A minibinder for an ArsR-family regulator

A glycine, with no side chain to cover it, left an open spot between two helices at the binding site of this ArsR-family DNA-binding transcriptional regulator from Pseudomonadota. Beyond it lay a largely hydrophobic helical surface, bordered by charged residues and a C-terminal loop.

Target sequence: MDTRNAAVKLEALGNPTRLALYRALVKAGHGGLSVGECQQRLQIASSTLSFHLKALIHAGLVAQERQSRTLICRANYDVMNALVGFLVDECCVEEQC

Starting binder: ASERLLELVRLFRRKMAANPSPDEGFRAFLRELKEQGGDSPRDKIYLEVFSLLLPFFKARKAS

Backbone model:
Amino acid sequence: MDTRNAAVKLEALGNPTRLALYRALVKAGHGGLSVGECQQRLQIASSTLSFHLKALIHAGLVAQERQSRTLICRANYDVMNALVGFLVDECCVEEQC
Amino acid sequence: ASERLLELVRLFRRKMAANPSPDEGFRAFLRELKEQGGDSPRDKIYLEVFSLLLPFFKARKAS
């Protein structure tokens, strides 16, 4: 991960609705939330939610998993850990990579 | 990605690297943004994004 790739992911979060959605998924933890639960918490139309979820999924920040007949949305913790690691990684800062 | 966001990422990384704890790094980042006049709606949204990630910075440093 480099500065541009990190910025793309942060830009996906740089929207009030997407940020609120991502906060809800992080708060829910590894269990995630169904699409219906996301809609209920954010109080937005389903088409609006779908639009923003697709943006977060495209950025790799959200993953969807089918559990029986329900789609569960989760924060992608592998991607989040990579983003967090890049933001606090001291490797290249002193070496001027 | 916008030029402003690239600037914010670089600034954040410098402040986190220059400080012994994630809390101190984040406060240094906030102070620098305030000195630059970082009151724009976009800067405020990204401050919230970095704030969302702060618990993960703390967990990472603790391990």

The binder's first helix ran from target Thr3 and Ala7 toward that loop, while its third reached from the glycine, Gly14, across to target Val84 and Val88. All structures and outcomes here were computed rather than measured, reflecting how a structure prediction model rated each variant's interface. Each design was compared with the parent sequence, meaning the best one up to that point.

The first design carried p.Phe50Val, in the third helix, where the phenylalanine had rested against target Leu10 and Leu87. The calculation strongly disfavored it. Valine made no lasting contact, and binder Tyr46 shifted from target Glu11 and Gly14 toward Leu10. The short side chain probably left a hollow in the hydrophobic center of the interface.

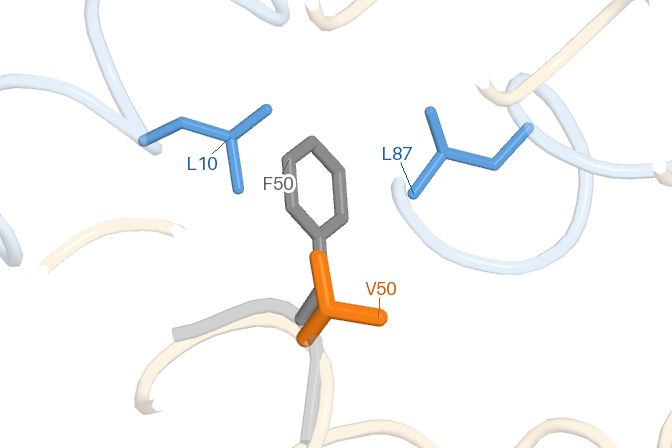
The p.Phe50Val edit beside target Leu10 and Leu87, with the old side chain gray, the new one orange and target residues blue. In every panel, a dashed line is a polar contact in that particular model; a bond that most other predictions lack is treated as absent in the text.

Near the start of the same helix, p.Ile45Met replaced a residue lying over target Gly14 and Pro16. This was predicted to strengthen binding, and it entered the parent sequence. Methionine kept both contacts and added target Asn15 and Leu19, perhaps because a flexible, unbranched chain could follow the shallow surface around the glycine.

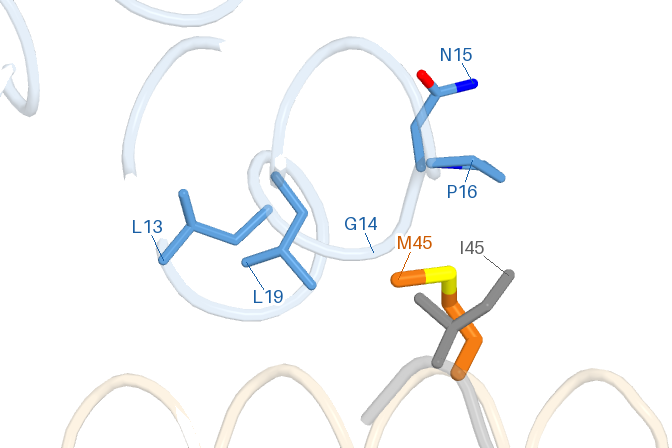
The p.Ile45Met edit with target Gly14, Asn15, Pro16 and Leu19.

Next, p.Phe57Val removed a ring that had touched target Val84, Leu87 and Val88. The modelled interface improved, and the edit was kept. Valine still met Val84 and Val88, while binder Arg13 gained a hydrogen bond to the backbone of target Cys91. Although some packing was lost, the smaller residue may have let the binder settle more comfortably as a whole.

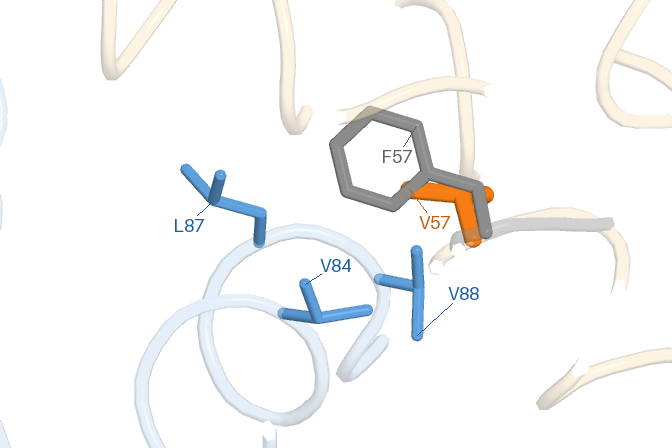
The p.Phe57Val edit against target Val84, Leu87 and Val88.

With p.Val49Ile, one carbon was added to a third-helix residue facing target Leu10 and Leu13. Predicted binding was essentially unchanged, so valine stayed. Isoleucine touched the same two leucines, and polar contacts gained elsewhere seemed to be offset by losses, including packing against target Met80 and Val84.

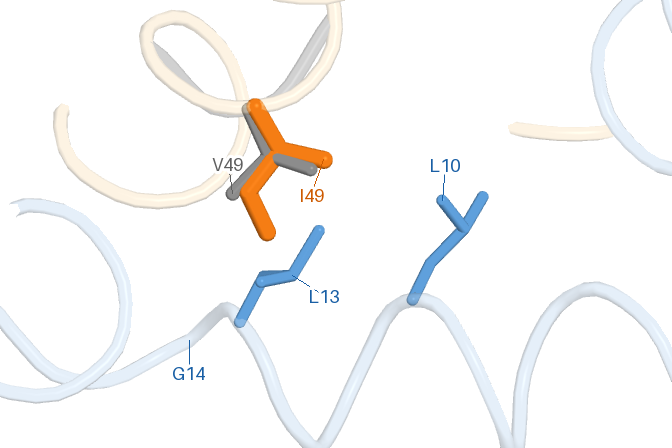
The p.Val49Ile edit near target Leu10, Leu13 and Gly14.

In the first helix, p.Val9Phe enlarged a residue that sat on target Thr3 and Ala7. It was computed to be highly unfavorable. The ring additionally reached target Ala6, Leu10 and Leu87, but binder Ala1 lost its contacts and binder Leu6 left target Thr3. The extra bulk probably displaced the start of the helix.

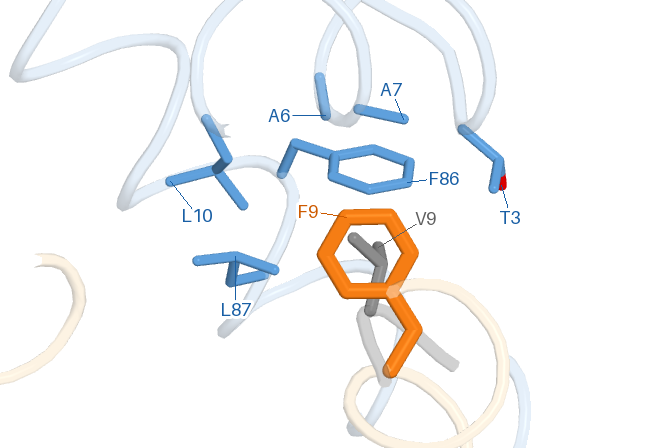
The p.Val9Phe edit among target Thr3, Ala6, Ala7, Leu10 and Leu87.

The edit p.Glu48Asp shortened an acidic third-helix residue that, in this parent sequence, only grazed target Leu19 and Arg23. The calculation was indifferent, and glutamate was retained. Aspartate remained just as peripheral, suggesting that little depended on the reach of this charge.

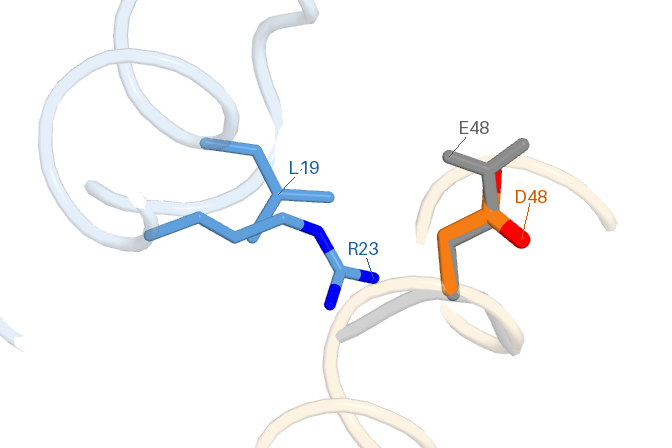
The p.Glu48Asp edit beside target Leu19 and Arg23.

At the far end of the third helix, p.Lys61Tyr replaced a lysine with no persistent target partner. The modelled interface was about as good as before, and the edit was not kept. Tyrosine did reach target Val88, but that contact at the rim apparently added little.

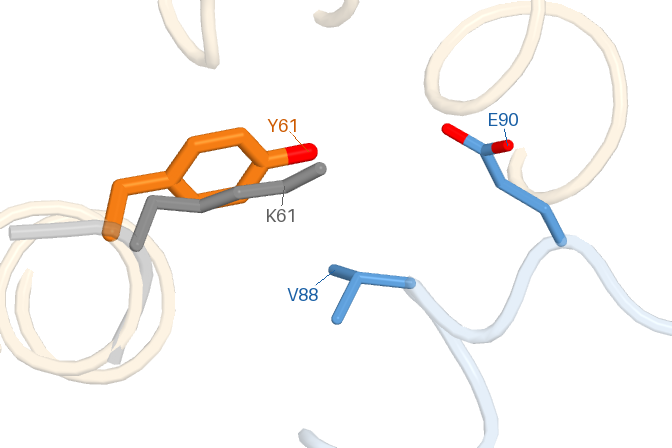
The p.Lys61Tyr edit near target Val88 and Glu90.

Another design combined p.Met45Tyr and p.Phe56Met. The methionine had covered target Gly14, Asn15, Pro16 and Leu19, and the phenylalanine, farther along the third helix, target Val26, Tyr77, Met80 and Val84. The pair was predicted to weaken binding greatly. Tyr45 lost target Asn15 and Leu19, and Met56 lost target Val26 and Tyr77. Either loss could have mattered, and the two could not be separated.

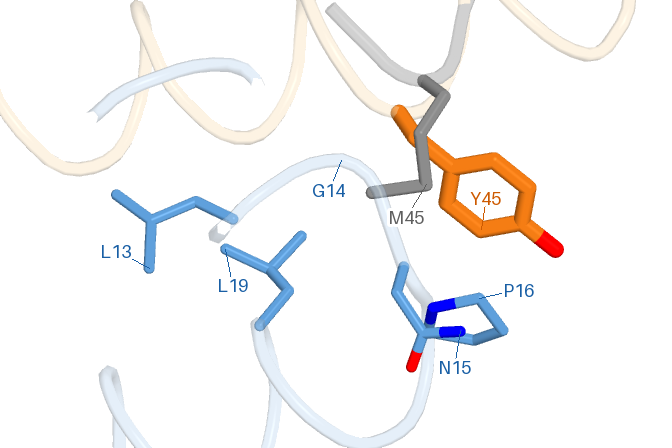
The p.Met45Tyr edit with target Gly14, Asn15, Pro16 and Leu19.

In the first helix, p.Leu5Lys was paired with p.Arg13Trp. The leucine had touched target Ala7, Leu10 and Glu11. The arginine had hydrogen-bonded to the backbone of target Phe86, Asp89 and Cys91 while leaning on Phe86, Leu87 and Val93. This design was heavily disfavored by the calculation. The binder could no longer be placed reliably, so there were no new contacts to interpret.

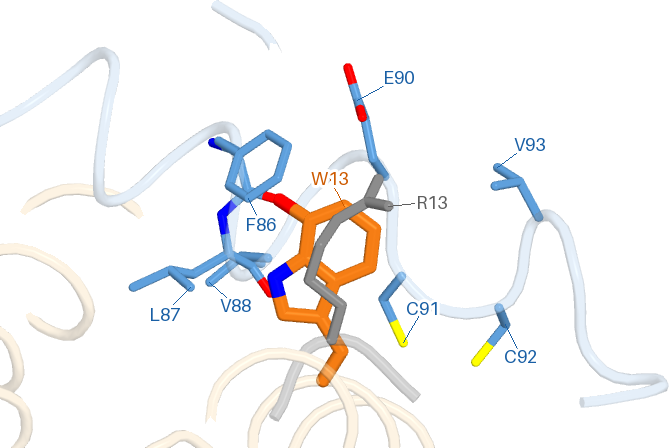
The p.Arg13Trp edit of the paired design, with target Phe86, Leu87, Cys91 and Val93.

Then p.Arg13Trp was made alone, replacing the same binder arginine beside the target's C-terminal loop with binder Leu5 intact. Predicted binding fell sharply, and the binder's placement was again uncertain. This edit was therefore sufficient for a large loss, plausibly because tryptophan cannot reproduce the way a guanidinium group donates hydrogen bonds to several backbone carbonyls. The effect of binder Lys5 remained unknown.

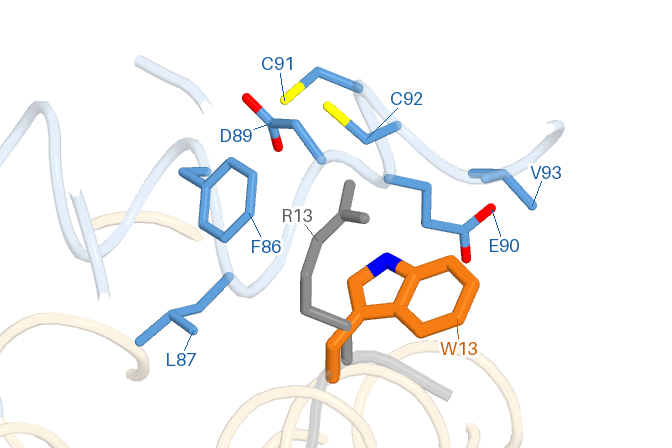
The p.Arg13Trp edit alone, with target Phe86, Asp89, Cys91 and Val93.

At the binder's N-terminus, p.Ala1Ser altered a residue that touched target Ala7 and bonded through its backbone to target Glu11. It was computed to be roughly neutral, and alanine stayed. Serine kept the Ala7 contact but lost the hydrogen bond, which was apparently dispensable or compensated by shifts elsewhere.

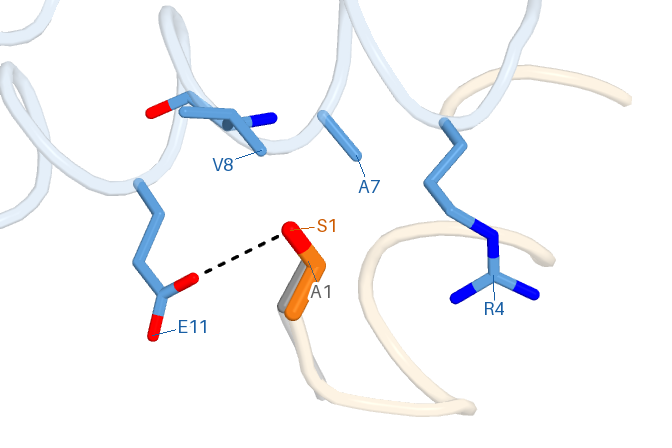
The p.Ala1Ser edit near target Arg4, Ala7, Val8 and Glu11.

The edit p.Leu5His put a polar ring where leucine had met target Ala7, Leu10 and Glu11. The modelled interface deteriorated markedly. Histidine retained only Glu11, so the likely cost was the loss of hydrophobic cover over Ala7 and Leu10.

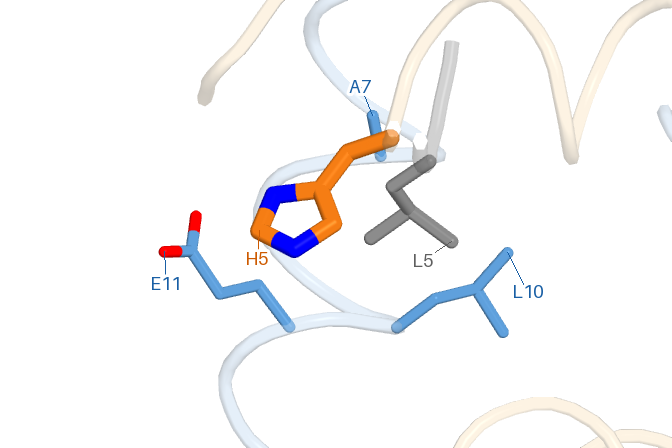
The p.Leu5His edit facing target Ala7, Leu10 and Glu11.

With p.Leu5Phe, the same leucine on the same patch gave way to a nonpolar ring. The calculation strongly disfavored this too. Phenylalanine held target Ala7 and Leu10 but not Glu11, and binder Met45 slipped off target Leu19. As other contacts were gained, these changes did not clearly explain so large a penalty.

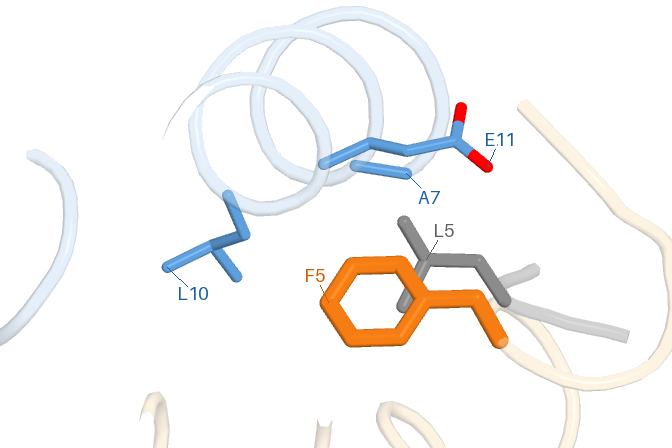
The p.Leu5Phe edit beside target Ala7, Leu10 and Glu11.

The next design joined p.Phe12Met, at a first-helix residue resting on target Leu87, with p.Lys61Met, at the largely free lysine. Together they were computed to be very unfavorable. Met12 still touched target Leu87 and Met61 found no stable partner, but binder Arg13 lost its hold on target Cys91 and Val93. The phenylalanine may have braced the neighboring arginine, although neither edit was tested alone.

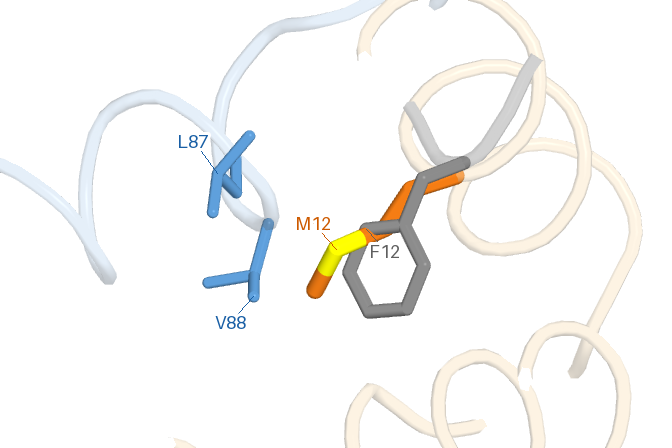
The p.Phe12Met edit with target Leu87 and Val88.

Back at the leucine contacting target Ala7, Leu10 and Glu11, p.Leu5Met introduced an unbranched chain. The calculation favored it, and it joined the parent sequence. Methionine lay on Ala7 and Leu10, while target Glu11 exchanged its hydrogen bond with binder Ala1 for bonds with binder Ser2 and Tyr46. A flexible chain may have covered the patch while allowing those polar groups to meet.

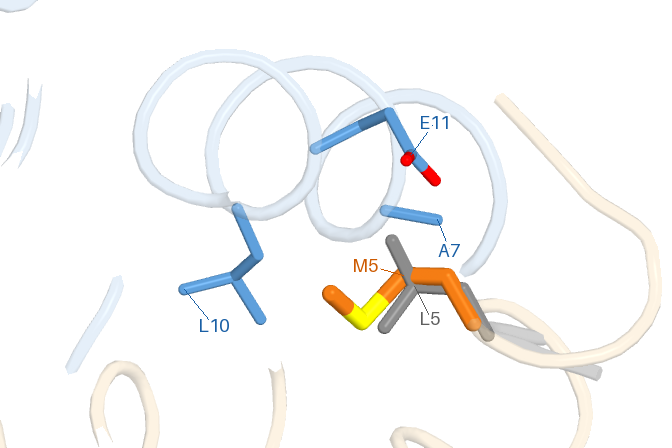
The p.Leu5Met edit against target Ala7, Leu10 and Glu11.

In the third helix, p.Leu53Ile came with p.Lys61Leu. The leucine had contacted target Leu10 and Met80, and the lysine had just brushed target Val88. The combination was predicted to strengthen binding, and both edits were carried forward. Ile53 kept the same partners, Leu61 settled on target Val88, and binder Ala17 reached target Glu90. A better central fit or added hydrophobic cover at the rim could have helped, but neither edit could be credited individually.

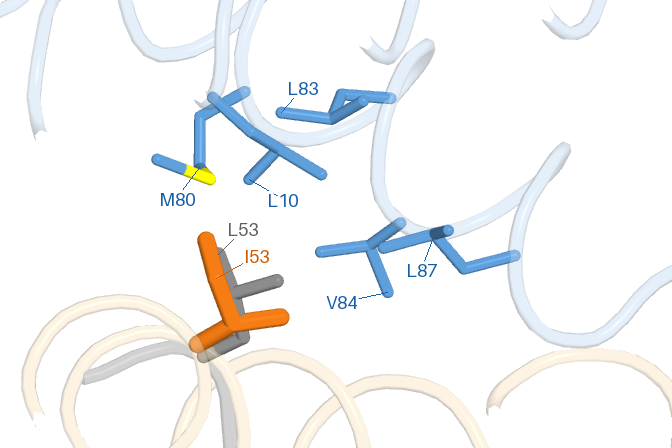
The p.Leu53Ile edit among target Leu10, Met80, Val84 and Leu87.

The edit p.Met5Tyr replaced the methionine lying on target Ala7 and Leu10. Predicted binding hardly moved, and methionine was retained. Tyrosine kept both contacts and added target Glu11, while binder Tyr46 lost its grip on that glutamate, possibly an even trade. A ring could evidently fit here, though the contacts did not explain why tyrosine was tolerated when phenylalanine, in an earlier parent sequence, was not.

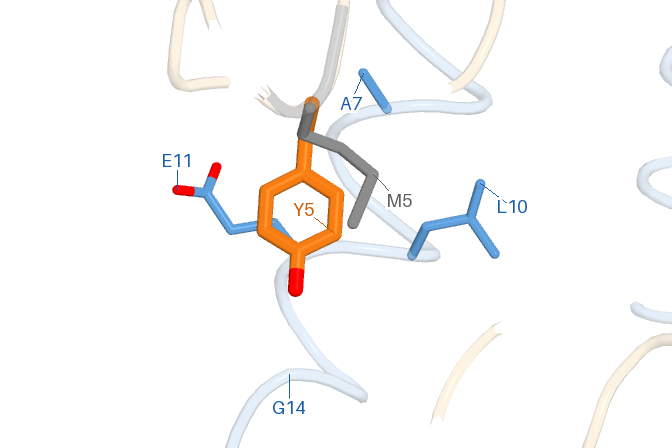
The p.Met5Tyr edit near target Ala7, Leu10, Glu11 and Gly14.

The best design overall thus carried p.Leu5Met, p.Ile45Met, p.Leu53Ile, p.Phe57Val and p.Lys61Leu. Its interface was modelled with confidence, and the calculation favored it over the start by a wide margin.

Final binder: ASERMLELVRLFRRKMAANPSPDEGFRAFLRELKEQGGDSPRDKMYLEVFSLILPFVKARLAS

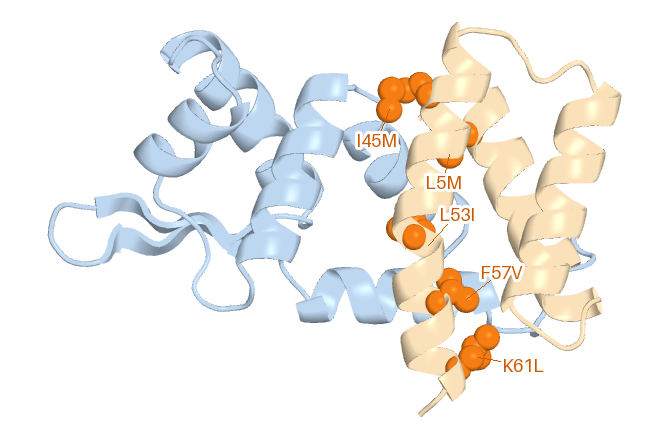
The final complex, with the target pale blue, the binder pale orange and side chains that differ from the start as orange spheres.

Taken together, the predictions favored a binder with a hydrophobic center and a polar anchor on the target's C-terminal loop. Binder Arg13 supplied that anchor through hydrogen bonds to the target backbone, and binder Phe50 supplied bulk against target Leu10. Binder Phe12 and Phe56 also looked worth keeping, though that evidence came only from paired edits. Flexible methionines suited binder position 5, over target Ala7 and Leu10, and position 45, around target Gly14, with tyrosine a comparable choice at 5. Valine was preferred to phenylalanine at binder positions 9 and 57, and isoleucine at 53 with leucine at 61 was favored as a pair. Conservative edits at binder positions 1, 48 and 49 made little difference.

The predictions argued against trading the binder's anchoring arginine for tryptophan, shrinking position 50, crowding position 9, or placing histidine or phenylalanine at position 5. Touching more of the target was not enough in itself, and the favored side chains were those that appeared to fit their own patch while leaving the rest of the binder well seated.